User: A phenylalanine lies in the middle of this site on an ENTH domain-containing protein, with both helices of a 78-residue minibinder resting against it.

The target sequence is: MSTFIRRYSRYLNEKAMSYRLVAVDFTKMKRGIDGVMRTMSTEKLIKTLPIIQNQLDALLDFQANPNELTNGVINAAFVLLFKDSIRLFAAYNEGVINLLGED

The starting binder is: MSRRRRIRRRLRRLLRRFKRIRRRIARVFRRIFRVIFGSSSSSSEEISRKIEELVEELKSLYEMLKEIFREVEEILAQ

Computed backbone of the complex, before any changes:
């Protein structure tokens, strides 16, 4: 079995676990100045950011080798993971901005 | 200097550092995007090497973000 498939499954499991904990899909929530992460209370931020970290940890442990990308299913999954990582970093960054009390 | 002003100065330093890291992360994502969607002449081995290098840079920047979060937690716990 490809190490890519094993790592992708690990991310999906972590995403499912995170959703069960907070009932939020961080890749799909509203972003921006009025978004979920920008308007969250400090108390909730302290509890929420580590949950996003768990998903990012799983995603970044995933090292997609382009030589494995000759498989069309694996290539499509890699593109989805890349898009998810962008969205997760955006959510995490908005949370840190809120936590720092940005001006 | 009062405790309140000292804490505020620490948070401003963290915010400046965070903004620098955020810009670097954005640049890394743009480079990954160009490698995945823009490259047509590079070998698959060269593409793989570029992506691996960029992912390692992304990991390093992410660790710096986690350090900032830990520092903020410490300030707020006081």
């Amino acid at each position: 079995m490809s190490t890519f498939i094993r790592r992708y499954s690990r991310y999906l499991n972590e995403k499912a676990m995170s959703y069960r904990l907070v009932a939020v899909d961080f890749t799909k929530m509203k972003r921006g100045i009025d978004g979920v992460m920008r308007t969250m209370s400090t108390e909730k931020l302290i509890k929420t950011l580590p949950i996003i970290q768990n998903q990012l940890d799983a995603l970044l442990d995933f090292q997609a080798n382009p030589n494995e990308l000759t498989n069309g299913v694996i290539n499509a999954a890699f593109v989805l993971l890349f898009k998810d990582s962008i969205r997760l970093f955006a959510a995490y960054n908005e949370g840190v901005i809120n936590l720092l009390g940005e001006d | 200097m009062s405790r309140r002003r000292r804490i505020r100065r620490r948070l401003r330093r963290l915010l400046r550092r965070f903004k620098r890291i955020r810009r670097r992360i954005a640049r890394v994502f743009r480079r990954i995007f160009r490698v995945i969607f823009g490259s047509s002449s590079s070998s698959s081995e060269e593409i793989s090497r570029k992506i691996e290098e960029l992912v390692e840079e992304l990991k390093s920047l992410y660790e710096m973000l986690k350090e900032i979060f830990r520092e903020v937690e410490e300030i707020l716990a006081q």

How do the two fit together?

Advisor: That residue is the target's F89, part of a largely hydrophobic helical surface running from F78 and F82 to L99 and L100. The binder's first helix lays F18, I25, F29, F33 and I36 along it. Its second helix reaches F89 through L58, Y62 and L65, and meets a polar patch at target Q53 and D57. Every structure and outcome here is a computed view of the interface, not a laboratory measurement.

User: The first trial combines F18L and F69W. Which is predicted to bind more strongly, the variant or the starting design?

Advisor: The starting design, which remains the current lead. Binder F18, on the first helix, lies against target N93, V96, I97 and L100, while binder F69, on the second, meets target L49, P50 and L99. The variant cannot be placed reliably. Leucine may cover too little surface or tryptophan may be too bulky, but their effects cannot be separated.

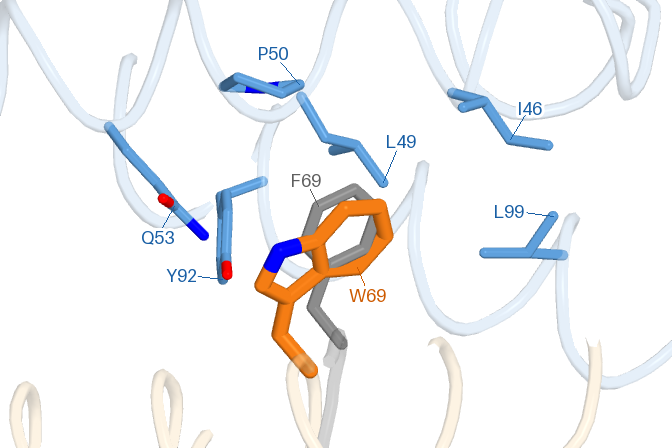
F69W is shown near target L49, P50 and L99, with the old side chain gray, the new one orange and target residues blue. Dashes in these pictures mark polar contacts in a single prediction; the text follows the consensus of the predictions, so the two can differ.

User: After F29K, is the binder expected to bind more or less avidly?

Advisor: Far less avidly, the prediction says, so F29 stays. This first-helix ring nestles among target F82, S85, I86 and F89, and no dependable arrangement emerges with lysine. The likely cost is trading aromatic packing for a charge in a mostly nonpolar hollow.

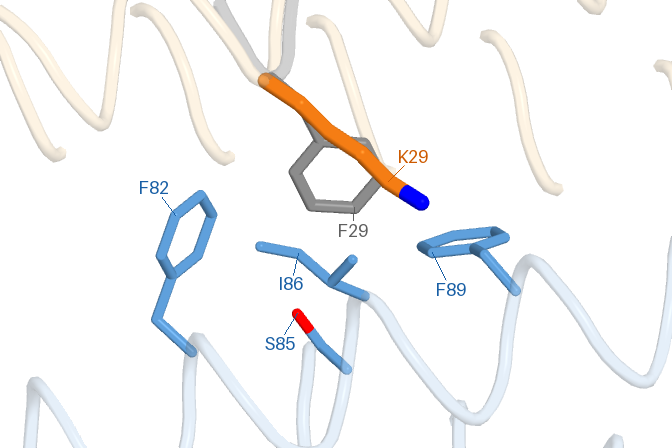
F29K is shown among target F82, S85, I86 and F89.

User: True or false: K59Y would outperform the current lead.

Advisor: False, it is predicted to underperform by a wide margin. Binder K59, on the second helix, leans on target L60 and hydrogen bonds to its backbone. The tyrosine variant has no trustworthy pose. Perhaps a rigid ring cannot follow the path of the flexible lysine, which is kept.

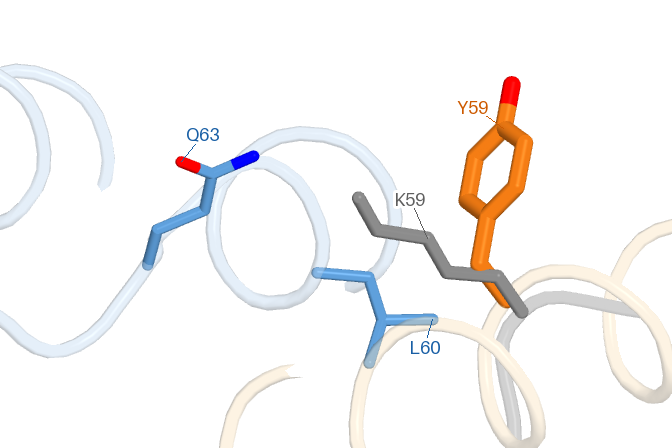
K59Y is shown beside target L60 and Q63.

User: What consequence does S48A have for binding?

Advisor: Predicted binding becomes stronger, and this variant becomes the current lead. Early in the binder's second helix, serine touches target P66, whereas alanine touches both P66 and A64. A methyl group plausibly suits these nonpolar neighbors better than a hydroxyl does, and alanine also favors a helix.

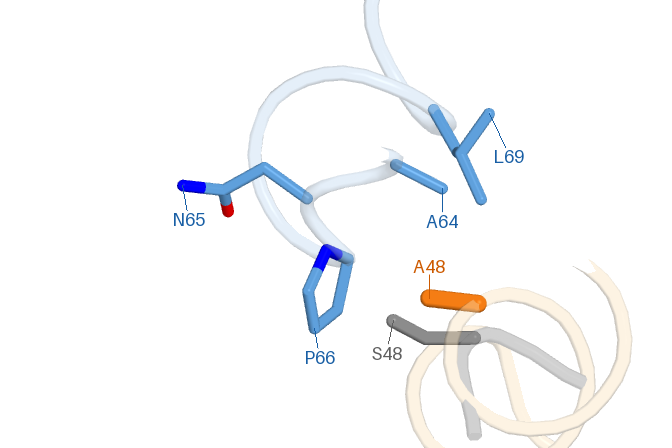
S48A is shown with target A64, N65, P66 and L69.

User: Rank L15Y with I36L against the current lead. Which comes out ahead?

Advisor: The variant appears stronger in the prediction, and both first-helix substitutions carry forward. Tyrosine rests on target L100, as leucine does before it, and binder position 36 keeps target F78 and F82. A broader ring or a differently branched chain may fit more snugly, but the unchanged partners do not reveal which helps.

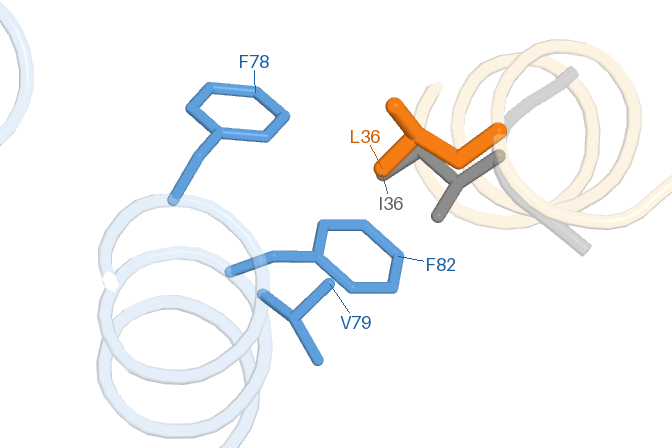
I36L is shown against target F78, V79 and F82.

User: With I51F and K66D together, is modelled binding more or less avid?

Advisor: Much less avid, it seems, and neither is kept. On the second helix, binder I51 fits against target A64 and F78, while binder K66 touches target Q53 and forms a salt bridge with D57. The variant's placement is uncertain. Aspartate would put a negative charge near another, and phenylalanine might crowd its neighbors, so either could contribute.

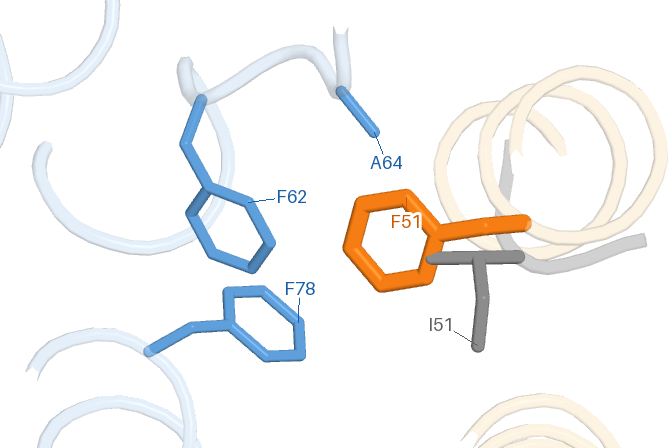
I51F is shown near target F62, A64 and F78.

User: True or false: F33V with L36I would beat the current lead.

Advisor: False, it is expected to underperform, so the binder keeps F33 and L36. Valine still meets target F82, and the restored isoleucine still meets F78 and F82. Valine offers less surface than a ring, and both new residues branch near the backbone, which helices tend to dislike. These are only possible reasons, since neither change is isolated.

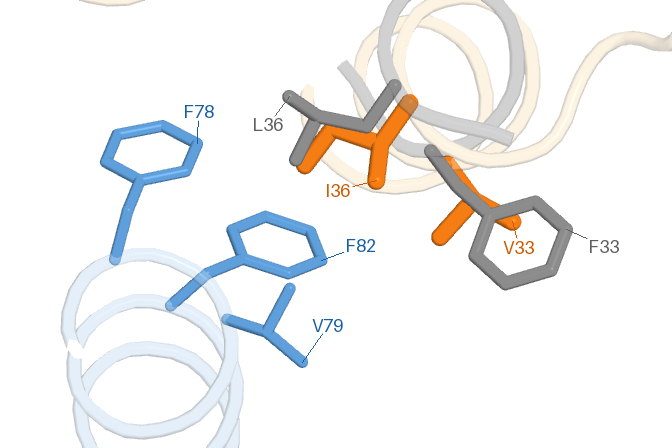
L36I and F33V are shown with target F78, V79 and F82.

User: What does the pair R22Y and F69G do to binding?

Advisor: Computed binding becomes far weaker, and the pair is dropped. Binder R22, on the first helix, lies against target N93, and binder F69 covers target I46, L49, P50 and L99 in the current lead. The variant yields no convincing complex. Glycine removes that cover and can loosen a helix, though the tyrosine may share the blame.

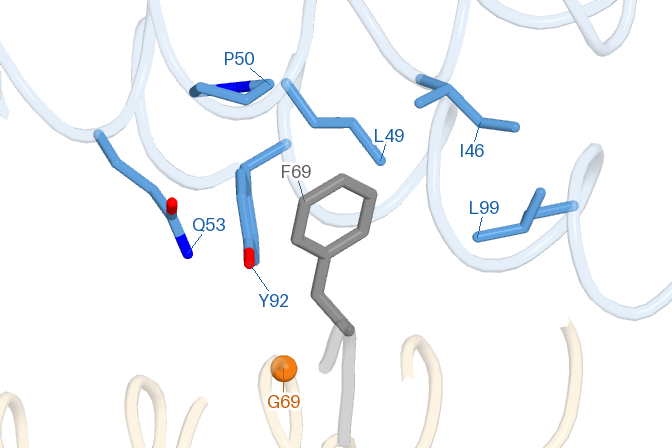
F69G is shown near target I46, L49, P50 and L99.

User: How does I25T with F33Y rank against the current lead?

Advisor: The variant is predicted to bind more strongly and takes over as the current lead. On the first helix, threonine keeps isoleucine's contact with target F89, and tyrosine keeps phenylalanine's contact with target F82. Each adds a hydroxyl, but neither shows a new hydrogen bond to the target, so the contacts leave the gain unexplained.

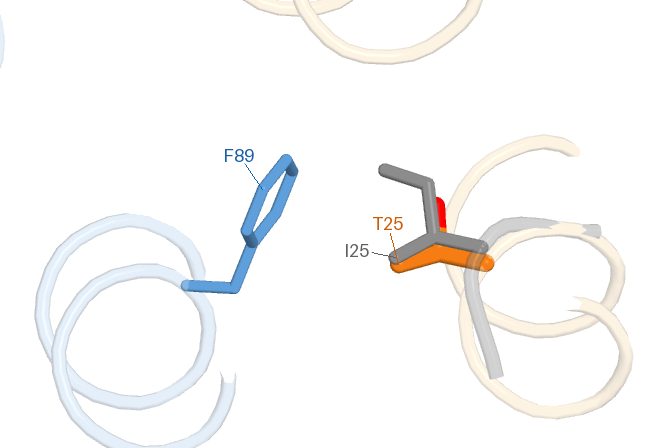
I25T is shown beside target F89.

User: After F29H and V72A, is the binder expected to hold on more or less avidly?

Advisor: Apparently neither; predicted binding looks about the same, and the current lead stands. Histidine retains the packing against target F82, I86 and F89 and makes a hydrogen bond to S85. Late in the second helix, alanine still reaches target L99 as valine does. Elsewhere, binder A48 loses touch with target A64. Gains and losses may offset each other.

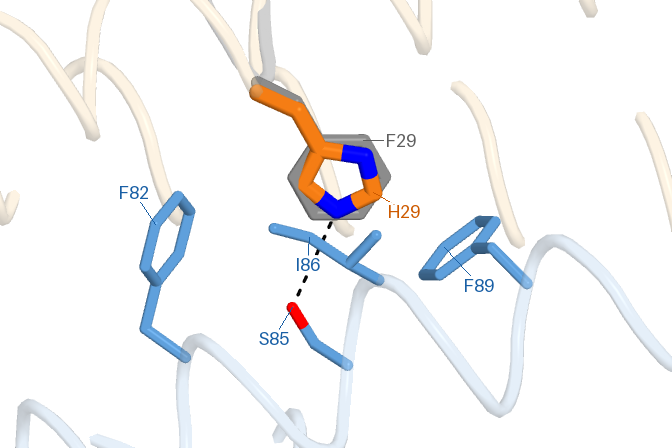
F29H is shown among target F82, S85, I86 and F89.

User: True or false: the K66H variant would outperform the current lead.

Advisor: False, it falls far behind in the prediction, so K66 stays. Histidine still touches target Q53 and even hydrogen bonds to it, but the salt bridge to D57 disappears, and binder L58 comes away from target F89. This single substitution suggests that lysine's reach and positive charge matter more than the added hydrogen bond.

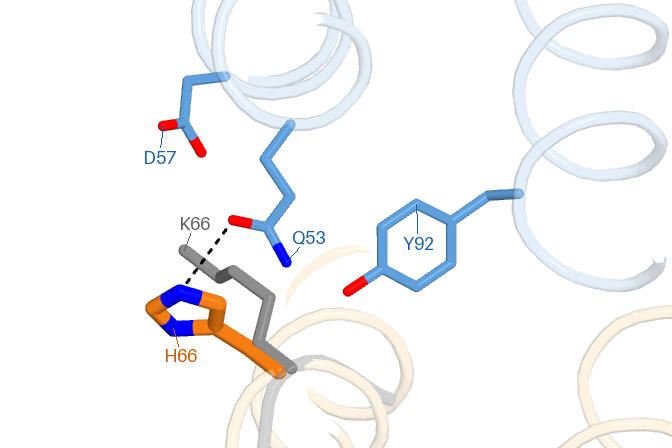
K66H is shown with target Q53, D57 and Y92.

User: What consequence does E73V have?

Advisor: Essentially none for predicted binding, and it is not adopted. Near the end of the binder's second helix, glutamate and valine alike only graze target I46. A hydrophobic side chain probably has little to bury at this fringe.

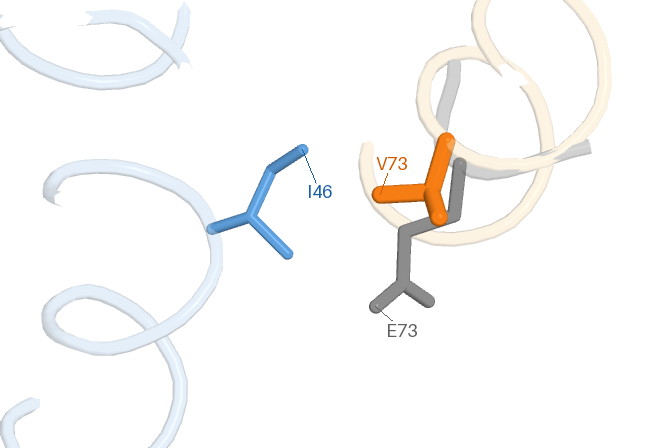
E73V is shown near target I46.

User: Rank I32L against the current lead. Which is modelled to bind more strongly?

Advisor: Neither; they look equivalent, so I32 remains. Both isomers rest on target F82 from the first helix. Elsewhere, binder F37 gains target F82, binder I51 gains target L69, and binder E52 hydrogen bonds to the backbone of target A64. Those additions bring no evident advantage.

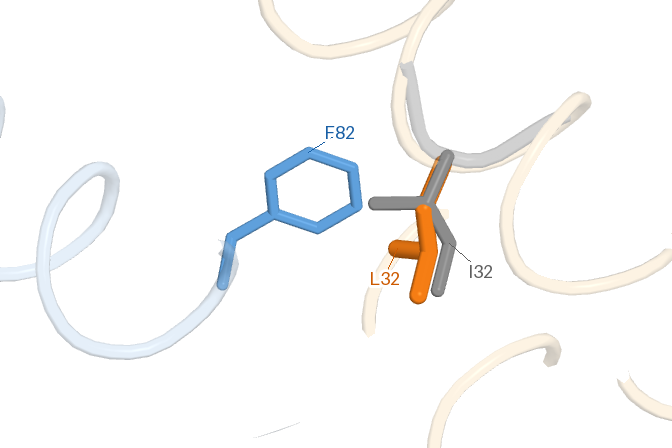
I32L is shown against target F82.

User: With F29H by itself, is binding expected to be more or less avid?

Advisor: Far less avid, by the prediction, and F29 is retained. Histidine hydrogen bonds to target S85 and touches I86 and F89, but loses phenylalanine's contact with F82. A smaller, polar ring may fill this hollow less reliably. The version paired with V72A keeps that contact and ties, which fits the idea, although the contacts do not explain how so distant a change would matter.

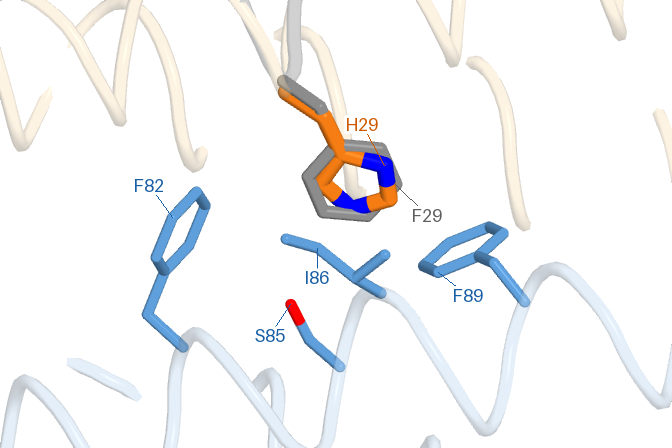
F29H is shown with target F82, S85, I86 and F89.

User: True or false: S44P with E52R would do better than the current lead.

Advisor: False, the two are predicted to tie, and neither substitution is kept. At the start of the second helix, serine only brushes target P66, L69 and T70, whereas proline settles on T70. Arginine turns glutamate's glancing contact with target A64 into a hydrogen bond to its backbone, and binder A48 picks up target N65. These peripheral contacts seem to add little overall.

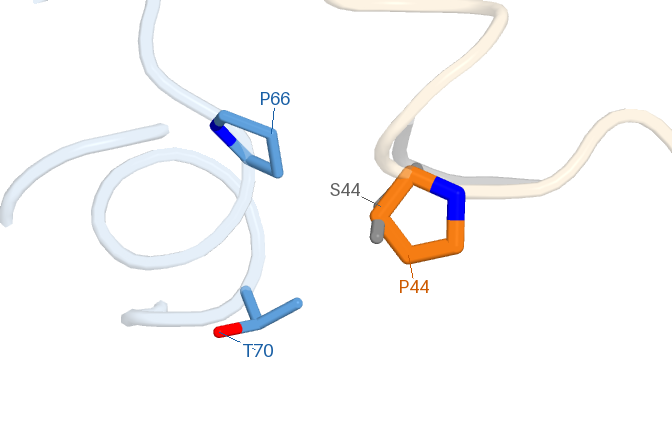
S44P is shown beside target P66 and T70.

User: What happens to binding with K66Q and F69W?

Advisor: It becomes much weaker in the prediction, leaving the current lead in place. No reliable pose shows the new contacts. Neutral glutamine cannot reproduce lysine's salt bridge to target D57, and tryptophan may fit poorly where phenylalanine meets target I46, L49, P50 and L99. The K66H trial makes the lost charge a suspect, but does not clear the tryptophan.

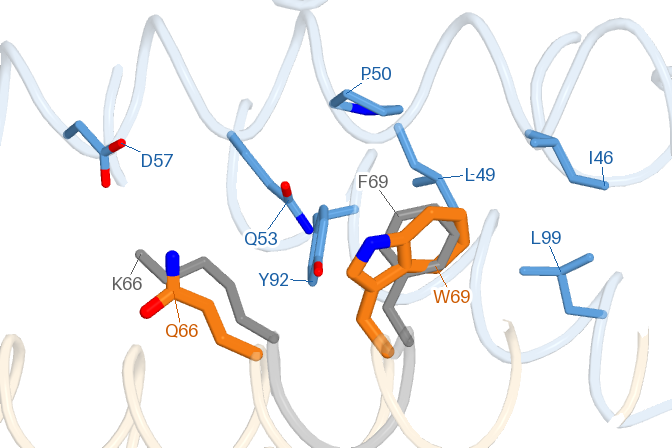
F69W and K66Q are shown near target I46, L49, P50, Q53, D57 and L99.

User: Between I32L with F69A and the current lead, which ranks higher?

Advisor: Neither; their computed binding looks equivalent, so nothing is carried forward. Leucine keeps target F82, while alanine gives up the ring's packing and only skims target Y92, V96 and L99. Meanwhile binder F37, S44 and I47 gain contact with target F82, P66 and L69, respectively, which may compensate. The ring at binder position 69 thus seems dispensable here, so its loss alone may not explain the result for R22Y with F69G.

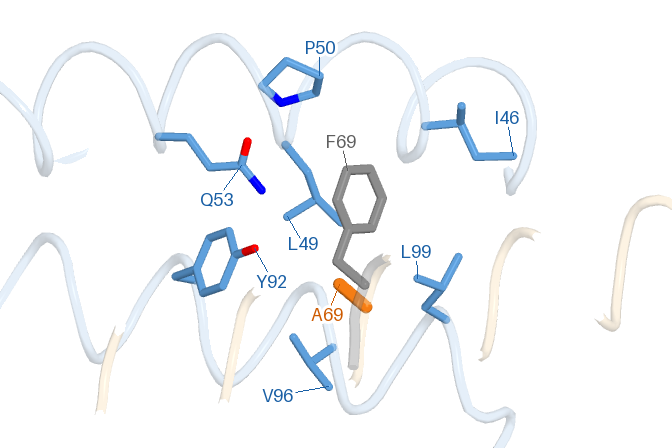
F69A is shown with target I46, L49, P50, Y92, V96 and L99.

User: After F29H and S44D, is predicted binding more or less avid?

Advisor: Far less avid, it seems, and both are discarded. Binder F29 normally fills the hollow by target F82 and F89, while binder S44 only skirts target P66, L69 and T70. The variant has no well-defined placement. F29H alone produces a large drop and could account for this one, leaving the aspartate's effect unknown.

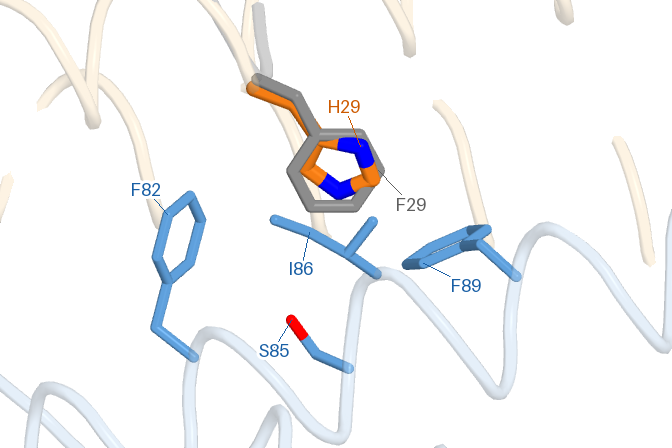
F29H is shown near target F82, S85, I86 and F89.

User: Which design is best overall, and what does this target want from a binder?

Advisor: The best carries L15Y, I25T, F33Y, I36L and S48A. It is predicted to bind far better than the start, with a confidently modelled interface.

Its sequence is: MSRRRRIRRRLRRLYRRFKRIRRRTARVFRRIYRVLFGSSSSSSEEIARKIEELVEELKSLYEMLKEIFREVEEILAQ

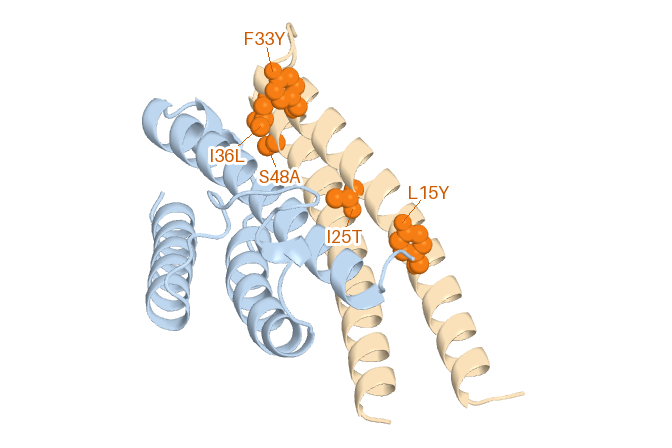
The whole final complex is shown with the target pale blue, the binder pale orange and the side chains that differ from the start as orange spheres.

The predictions favor a hydrophobic face with a polar anchor beside it. The clearest preferences in the binder are phenylalanine at 29, amid target F82, I86 and F89; lysine at 66, opposite target D57; and lysine at 59, against target L60. Binder L58, Y62 and L65 surround target F89, with the tyrosine also hydrogen bonding to target D57 and the Q53 backbone, though no trial varies them. Binder F18 supplies a ring against target V96, I97 and L100.

Around that core, the predictions favor alanine at binder position 48. Y15 with L36, and T25 with Y33, are supported only as pairs. Position 32 accepts either isoleucine or leucine, while E73V and the S44P and E52R pair make little difference.

They argue against lysine or histidine at binder position 29, despite histidine's tie alongside V72A, against tyrosine at 59, and against losing the positive charge at 66. Position 69 tolerates alanine alongside I32L, but glycine and tryptophan there appear only in losing pairs and call for caution.